# Fitting a nanobody to an SmpA / OmlA family protein

How do you grip a surface made largely of charged and polar groups? On this SmpA / OmlA family protein from Flavobacteriaceae, the site spans loops and helices where acidic side chains mingle with exposed backbone and a few hydrophobic residues. A binder has to make up for the water it displaces from all those polar atoms.

Target sequence: MKFRILTLILIILTSCINETKFDSEVWNKKGVDWQVTDFREKMVADLIKSDTLIGLNKIELFELIGKPGREFDNKLEYLVREKYEWNVDPEYIKYLWVDLDKNGIVTNCYLEKTR

Starting nanobody: QVQLQESGGGLVQAGGSLRLSCAASERISNFLAIGWFRQGPGKEREFAAAIRMIGGRIYYADSVKGRFTISRDNDKNTVYLQMNSLKPDDTAVYYCAAIGRYKGGSGRDEDDYDYWGQGTQVTVSS

Co-folded model of the target and the binder:
Amino acid sequence: MKFRILTLILIILTSCINETKFDSEVWNKKGVDWQVTDFREKMVADLIKSDTLIGLNKIELFELIGKPGREFDNKLEYLVREKYEWNVDPEYIKYLWVDLDKNGIVTNCYLEKTR
Amino acid sequence: QVQLQESGGGLVQAGGSLRLSCAASERISNFLAIGWFRQGPGKEREFAAAIRMIGGRIYYADSVKGRFTISRDNDKNTVYLQMNSLKPDDTAVYYCAAIGRYKGGSGRDEDDYDYWGQGTQVTVSS
């Protein structure tokens, strides 16, 4: 019983996030309401851990994941998910941050979750 | 339909050199990455080298670093693997593979690859 419970807990924990492989066409799908659609949220972990973006310049980056929502001198912000409760307060917002070096080359990317 | 064809395999003595070629049926700039994997006798297929067509980054497995060089010739739609200082442990079927332009991956993970060649045998004798 304890071994079976431990196995069920591991399966539940590993299946809490249904991650998918990155697909540029899905990431850039138009007409998507990110309040109800989780396409980017499901694939962003794969995008980060695979180093897909590392070493790209901005032209190559925008071809792959589109234009950012906000652009700063050395970093770009991409909306990943806005998740709301029915009281219209956000449960969370997730952003992908993309860091650039002085030559505009991607050096790092990471996920930020806010409340 | 994408096709990849490896060539340049064969028998070589330890310490020798070989150059593998991977010819693509379309422009290699249409891919995210092209890489080489190898499968030795009784072993699982493993990563050897990859070149990102986007960004230009090159990756090598530790076991081949310093001895193998990956390069490309866009005009010939071909990626090369120059293999120097070959060892008997380098004996394997070498596979060329490619990742589609709008997919993800660094090029080091076999599961990221969409297209595979048939393989070419490299045998390194002592």
């Amino acid at each position: 019983m304890k071994f079976r419970i431990l196995t069920l807990i591991l399966i539940i924990l590993t299946s809490c996030i249904n991650e998918t492989k990155f697909d540029s066409e899905v990431w850039n799908k138009k007409g998507v309401d990110w309040q109800v659609t989780d396409f980017r949220e499901k694939m962003v972990a794969d995008l980060i851990k695979s180093d897909t973006l590392i070493g790209l310049n901005k032209i190559e980056l925008f071809e792959l994941i589109g234009k950012p929502g906000r652009e700063f001198d050395n970093k770009l912000e991409y909306l990943v998910r806005e998740k709301y409760e029915w009281n219209v307060d956000p449960e969370y917002i997730k952003y992908l941050w993309v860091d650039l070096d002085k030559n505009g080359i991607v050096t790092n990317c990471y996920l930020e979750k806010t409340r | 339909q994408v096709q990849l064809q490896e060539s340049g395999g064969g028998l070589v003595q330890a310490g020798g050199s070989l150059r593998l070629s991977c010819a693509a049926s379309e422009r290699i700039s249409n891919f995210l990455a092209i890489g080489w994997f190898r499968q030795g006798p009784g072993k699982e297929r493993e990563f050897a080298a990859a070149i990102r067509m986007i960004g230009g980054r090159i990756y090598y497995a530790d076991s081949v670093k310093g001895r193998f060089t990956i390069s490309r010739d866009n005009d010939k739609n071909t990626v090369y693997l120059q293999m120097n200082s070959l060892k008997p442990d380098d004996t394997a079927v070498y596979y060329c593979a490619a990742i589609g332009r709008y997919k993800g991956g660094s090029g080091r993970d076999e599961d990221d690859y969409d297209y595979w060649g048939q393989g070419t045998q490299v045998t390194v004798s002592s």

Residues are numbered sequentially along each chain, not by an antibody scheme. All structures and outcomes here are computed, not measured, with each effect drawn from comparing predicted interfaces. Each round changes the baseline, the best design so far. Replacements are always in the nanobody, whose binding loops are CDR1, CDR2 and CDR3.

1. We begin in CDR3 with G to Q at position 105 and R to G at position 108. G105 hydrogen-bonds through its backbone to target T52, and R108 forms a salt bridge with target D51. Does binding get better or worse? Prediction: worse, most likely. The model cannot place this variant reliably. Losing the charge pair or crowding the glycine's spot could each be responsible.

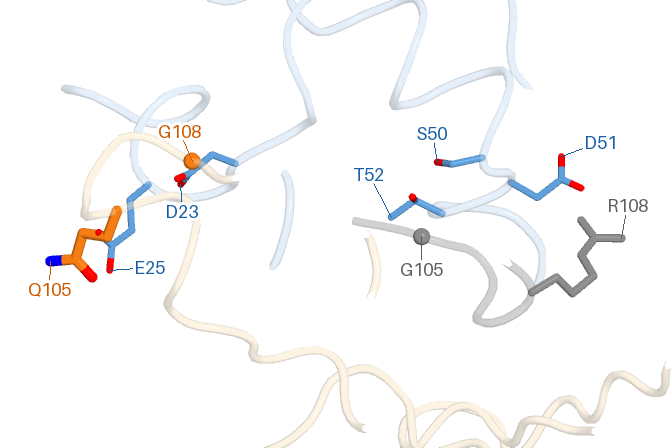
G to Q at 105 and R to G at 108, overlaid on the baseline pose near target D51 and T52, with old side chains gray, new ones orange and target residues blue. Here and below, any dashes link polar atoms that lie close in one sampled model; some don't hold up in repeat predictions, and the text doesn't count them.

2. In CDR2, I54 packs against target L56 and E60. Does I to M at position 54 tend to improve or spoil binding? Prediction: it tends to improve it greatly, and this becomes the baseline. M54 rests on E60 but no longer on L56. The contacts alone don't explain the gain, though an unbranched, uncharged chain may settle here more easily.

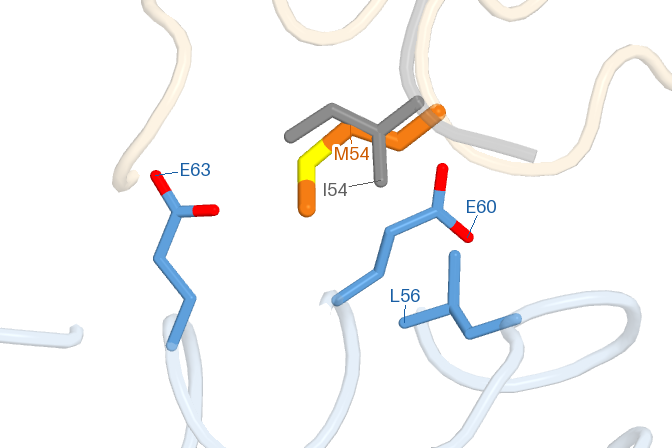
I to M at 54, with target L56, E60 and E63.

3. Next door, the nanobody's G55 only grazes target G55, L56 and E60. Does binding rise after G to A at position 55? Prediction: no, it falls. A55 packs against target G55, and the nanobody's M54 reaches L56. Since added contact doesn't help, the loop may depend on glycine's small size or backbone freedom.

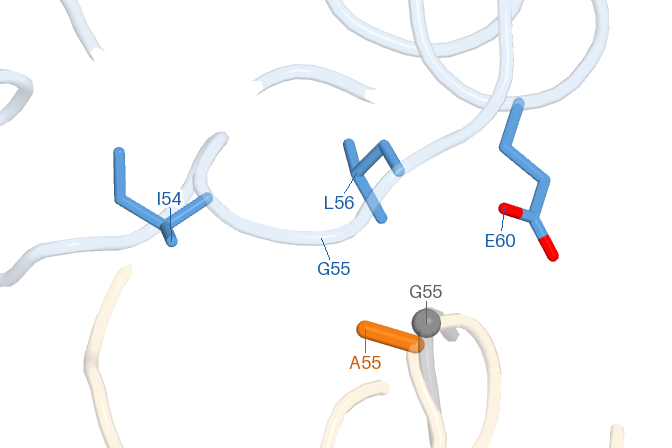
G to A at 55, with target I54, G55, L56 and E60.

4. This round pairs R to G at position 101 with G to R at position 105, both in CDR3. R101 forms a salt bridge with target E63, while G105 bonds to target T52. Does the pair reduce binding? Prediction: yes, sharply. No dependable pose emerges. Net charge is unchanged, so placement of the arginine probably matters, but the two replacements can't be judged separately.

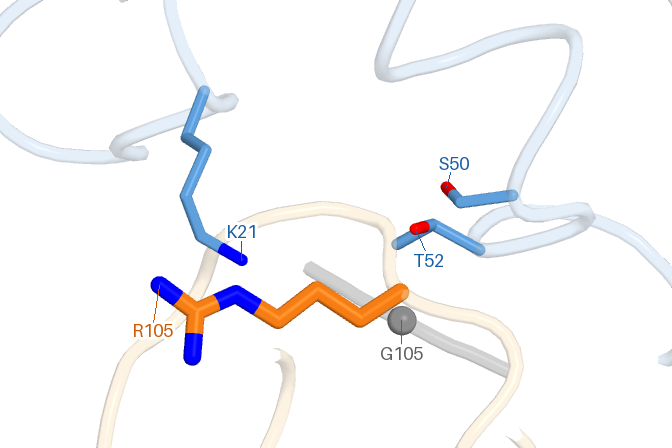
G to R at 105, overlaid on the baseline pose beside target K21, S50 and T52.

5. The baseline's M54 lies against target E60. What is the effect of M to R at position 54? Prediction: unfavourable, as binding suffers. R54 keeps that packing and adds a salt bridge to target E63, but the nanobody's Y102 loses its hydrogen bond and packing with E63. The new charge pair seems to displace existing contacts without repaying them.

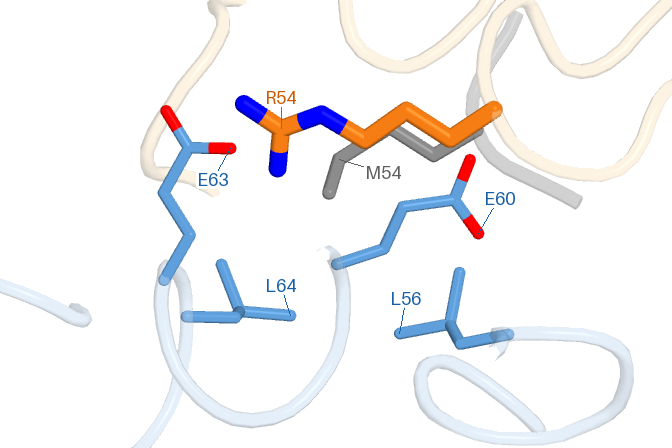
M to R at 54, with target L56, E60, E63 and L64.

6. In CDR3, G105 bonds to target T52, and S106 makes a backbone-to-backbone hydrogen bond with target S50. Which way does affinity move with G to S at position 105 and S to R at position 106? Prediction: steeply downward. S105 keeps the T52 bond. R106 bonds to the backbone of target K49, packs on S50 and D51, and forms a salt bridge with D51. Meanwhile the nanobody's R108 loses D51 and its K103 loses target D23, suggesting a disturbed loop.

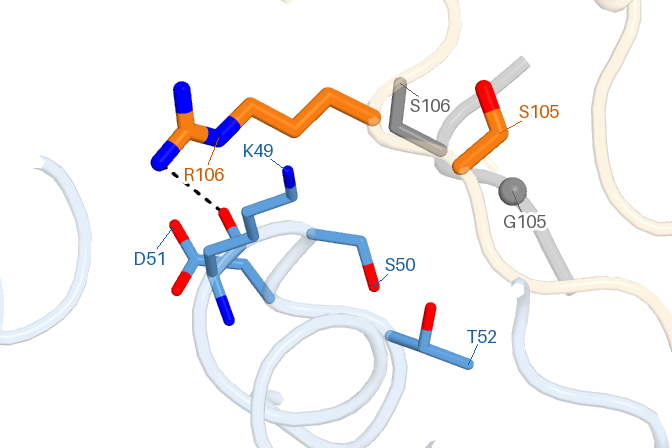
G to S at 105 and S to R at 106, with target K49, S50, D51 and T52.

7. The nanobody's G55 still just brushes target G55, L56 and E60. Is binding better or worse with L to be placed there, that is, G to L at position 55? Prediction: much worse, most likely. The model finds no convincing arrangement for the complex. Leucine plausibly magnifies the difficulty seen with alanine.

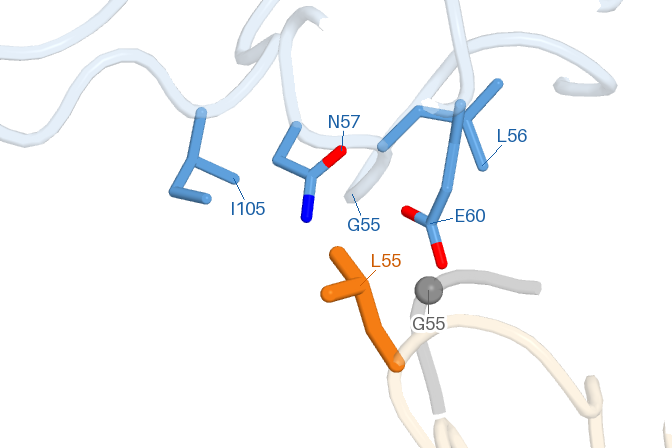
G to L at 55, overlaid on the baseline pose near target G55, L56, N57 and E60.

8. In CDR3, Y102 packs on target S24 and E63, bonding to E63 and, backbone to backbone, to S24. D112 forms a salt bridge with target K21. Do Y to L at position 102 and D to Y at position 112 improve or spoil binding? Prediction: they tend to improve it, and both join the baseline. L102 keeps the S24 backbone bond and packs on S24 and E25. Y112 lies against target K21, D46 and S50 and hydrogen-bonds to D46. A broad ring with a polar tip may suit this patch better than a short acid, though neither replacement can take sole credit.

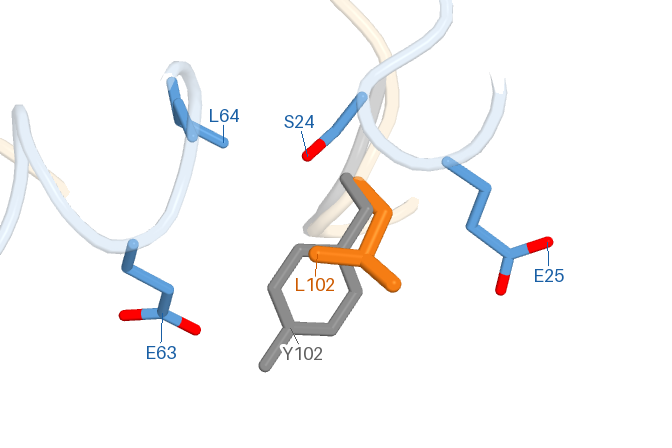
Y to L at 102, with target S24, E25, E63 and L64.

9. In this baseline, the backbone of the nanobody's G55 hydrogen-bonds to target E60. Does binding rise after G to F at position 55? Prediction: no, it falls a long way. The variant has no trustworthy pose. With alanine, leucine and phenylalanine all losing, this part of CDR2 appears to tolerate side chains poorly.

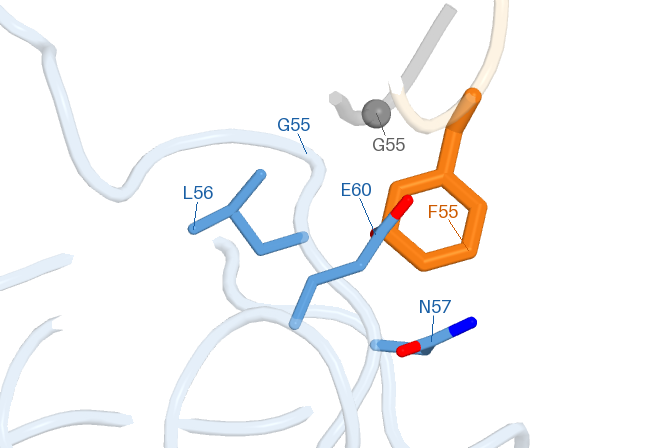
G to F at 55, overlaid on the baseline pose near target G55, L56, N57 and E60.

10. G105 continues to bond through its backbone to target T52. Does G to S at position 105, on its own, reduce binding? Prediction: yes, severely. The T52 bond survives, while the salt bridge from the nanobody's K103 to target D23 disappears. Glycine may permit a loop shape that even serine strains, which would also fit the losses in rounds 1, 4 and 6.

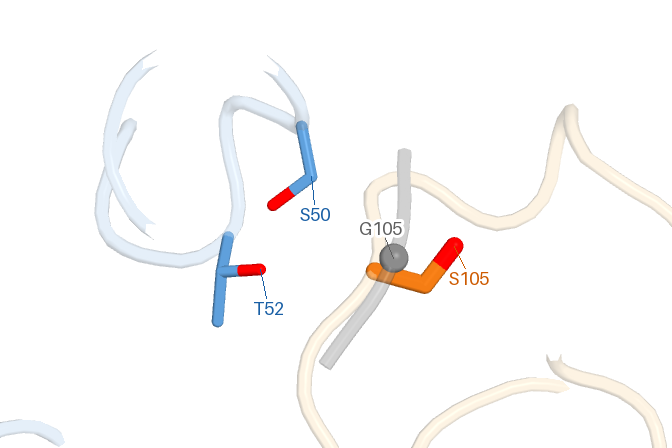
G to S at 105, with target S50 and T52.

11. Over in CDR1, L32 has no consistent contact with the target. What is the effect of L to F at position 32? Prediction: favourable, as binding improves, and F32 enters the baseline. The ring packs on target T52, probably bridging a gap that leucine leaves open. The nanobody's R52 gives up its own packing on T52 and gains a bond to the backbone of target I54. The gain comes even though the nanobody's G55 and L102 lose their backbone bonds to target E60 and S24.

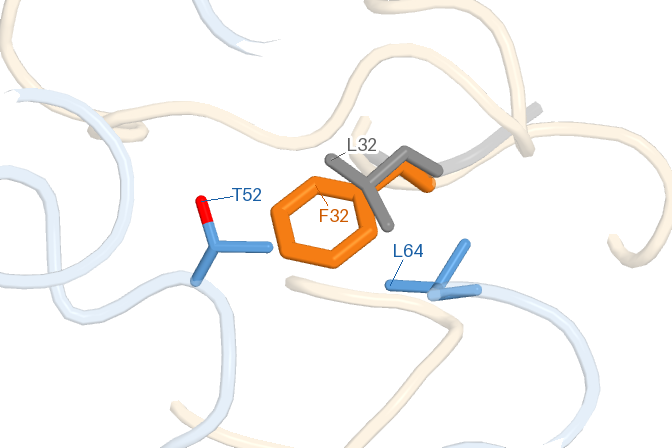
L to F at 32, with target T52 and L64.

12. In CDR3, R101 both packs against target E63 and forms a salt bridge with it. Which way does affinity move with R to F at position 101? Prediction: far downward. F101 still packs on E63, and the nanobody's L102 regains its contacts with target S24 and E25. A neutral ring cannot balance the carboxylate, however, so the missing charge is the likely cause.

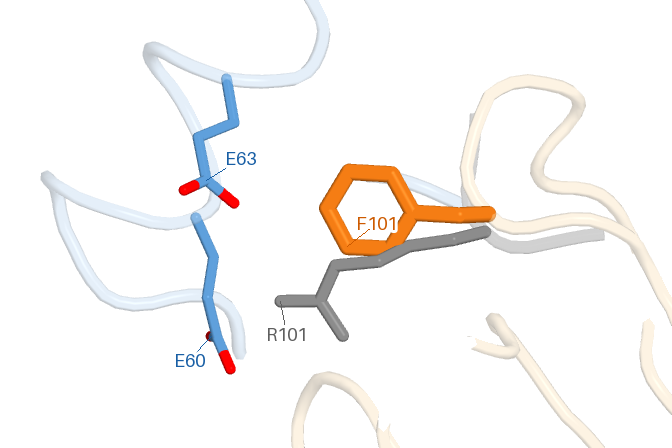
R to F at 101, with target E60 and E63.

13. In the current baseline, K103 of CDR3 makes only glancing contact with target F22. Does binding get worse or better with K to I at position 103? Prediction: most likely neither, so the baseline stands. I103 skims target F22 and D23. The nanobody's L102 recovers its bond and packing with target S24, while S106 stops packing on S50. Position 103 seems to sit at the fringe of the interface.

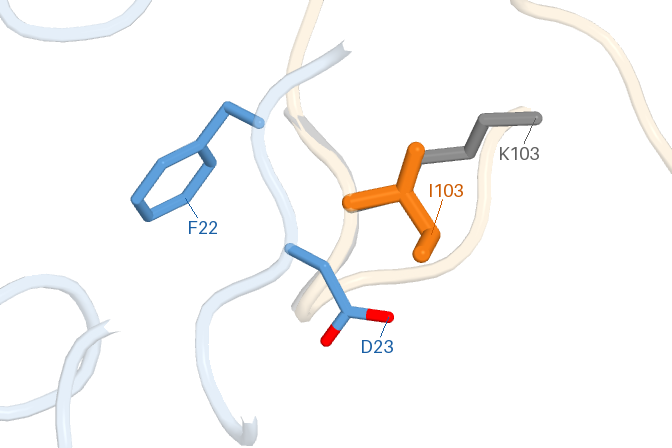
K to I at 103, with target F22 and D23.

14. Starting again from K103 and its faint touch on target F22, does K to R at position 103 improve or spoil binding? Prediction: it seems to do neither, and lysine stays. R103 forms a salt bridge with target D23, and the nanobody's L102 again picks up S24. A charge pair exposed to water may be worth little more than the hydration it replaces.

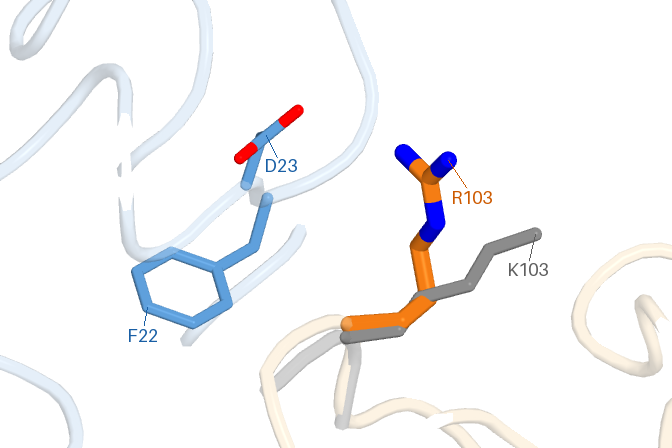
K to R at 103, with target F22 and D23.

15. M54 in CDR2 now packs against target E60 and L64. Does binding rise after M to H at position 54? Prediction: no, it drops sharply. H54 packs on E60 and hydrogen-bonds to it, but loses L64. Together with isoleucine and arginine, this suggests that the position prefers a side chain both flexible and nonpolar.

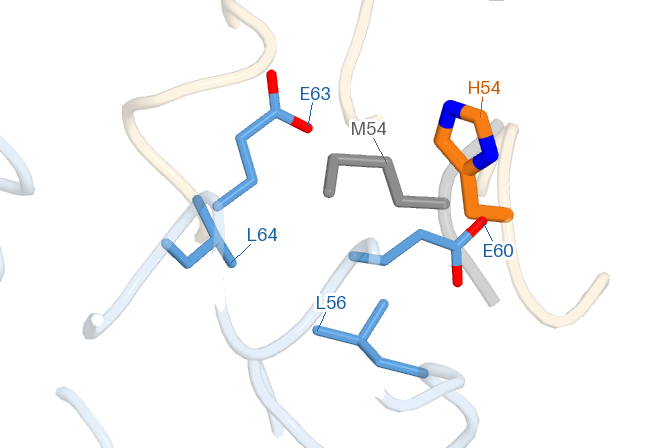
M to H at 54, with target L56, E60, E63 and L64.

16. In CDR3, L102 rests on target E63, while Y112 packs on target K21 and D46 and hydrogen-bonds to D46. Do L to W at position 102 and Y to W at position 112 reduce binding? Prediction: yes, heavily. W102 packs on target S24 and E63 and bonds to the S24 backbone. W112 packs on K21, F22 and D46 without the D46 bond, and the nanobody's S106 loses its packing on target S50. Excess bulk or the missing hydroxyl may be to blame, but the pair doesn't tell us which.

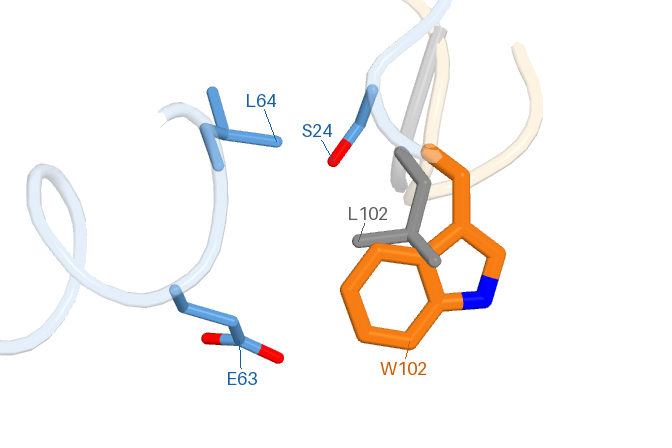
L to W at 102, with target S24, E63 and L64.

The best design is the baseline from round 11, carrying L to F at position 32, I to M at position 54, Y to L at position 102 and D to Y at position 112. Its interface is modelled with confidence, and it is predicted to bind far better than the starting nanobody.

Final nanobody: QVQLQESGGGLVQAGGSLRLSCAASERISNFFAIGWFRQGPGKEREFAAAIRMMGGRIYYADSVKGRFTISRDNDKNTVYLQMNSLKPDDTAVYYCAAIGRLKGGSGRDEDYYDYWGQGTQVTVSS

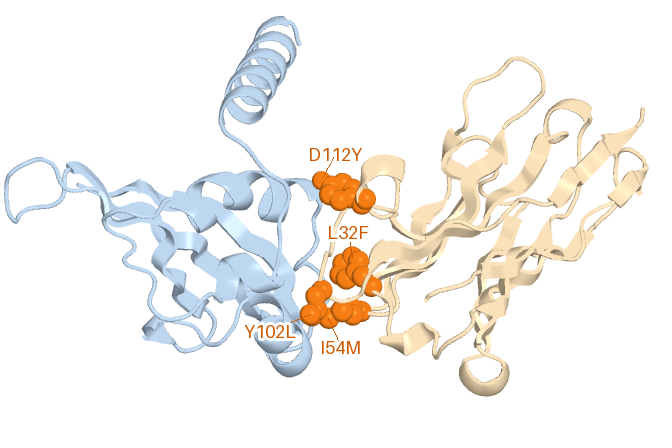
The whole final complex, with the target pale blue, the nanobody pale orange and side chains that differ from the start as orange spheres.

What does this target want? The predictions favor a flexible, nonpolar methionine at nanobody position 54 against target E60 and L64, an aromatic ring at 32 over target T52, and a positive arginine at 101 facing target E63. They favor leucine at 102, beside E63, and tyrosine at 112, against K21 and D46, although these were only tested together. Backbone hydrogen bonds complete the modelled interface: the nanobody's R52 reaches the backbone of target D51, T52 and I54, while the backbones of G105 and D111 meet target T52 and K21.

The predictions also favor keeping glycine at nanobody positions 55 and 105, and leave some freedom at 103. They argue against charged or polar replacements at 54, a neutral ring at 101, and paired tryptophans at 102 and 112. Acidic as this site is, none of the variants that add an arginine salt bridge is predicted to bind better.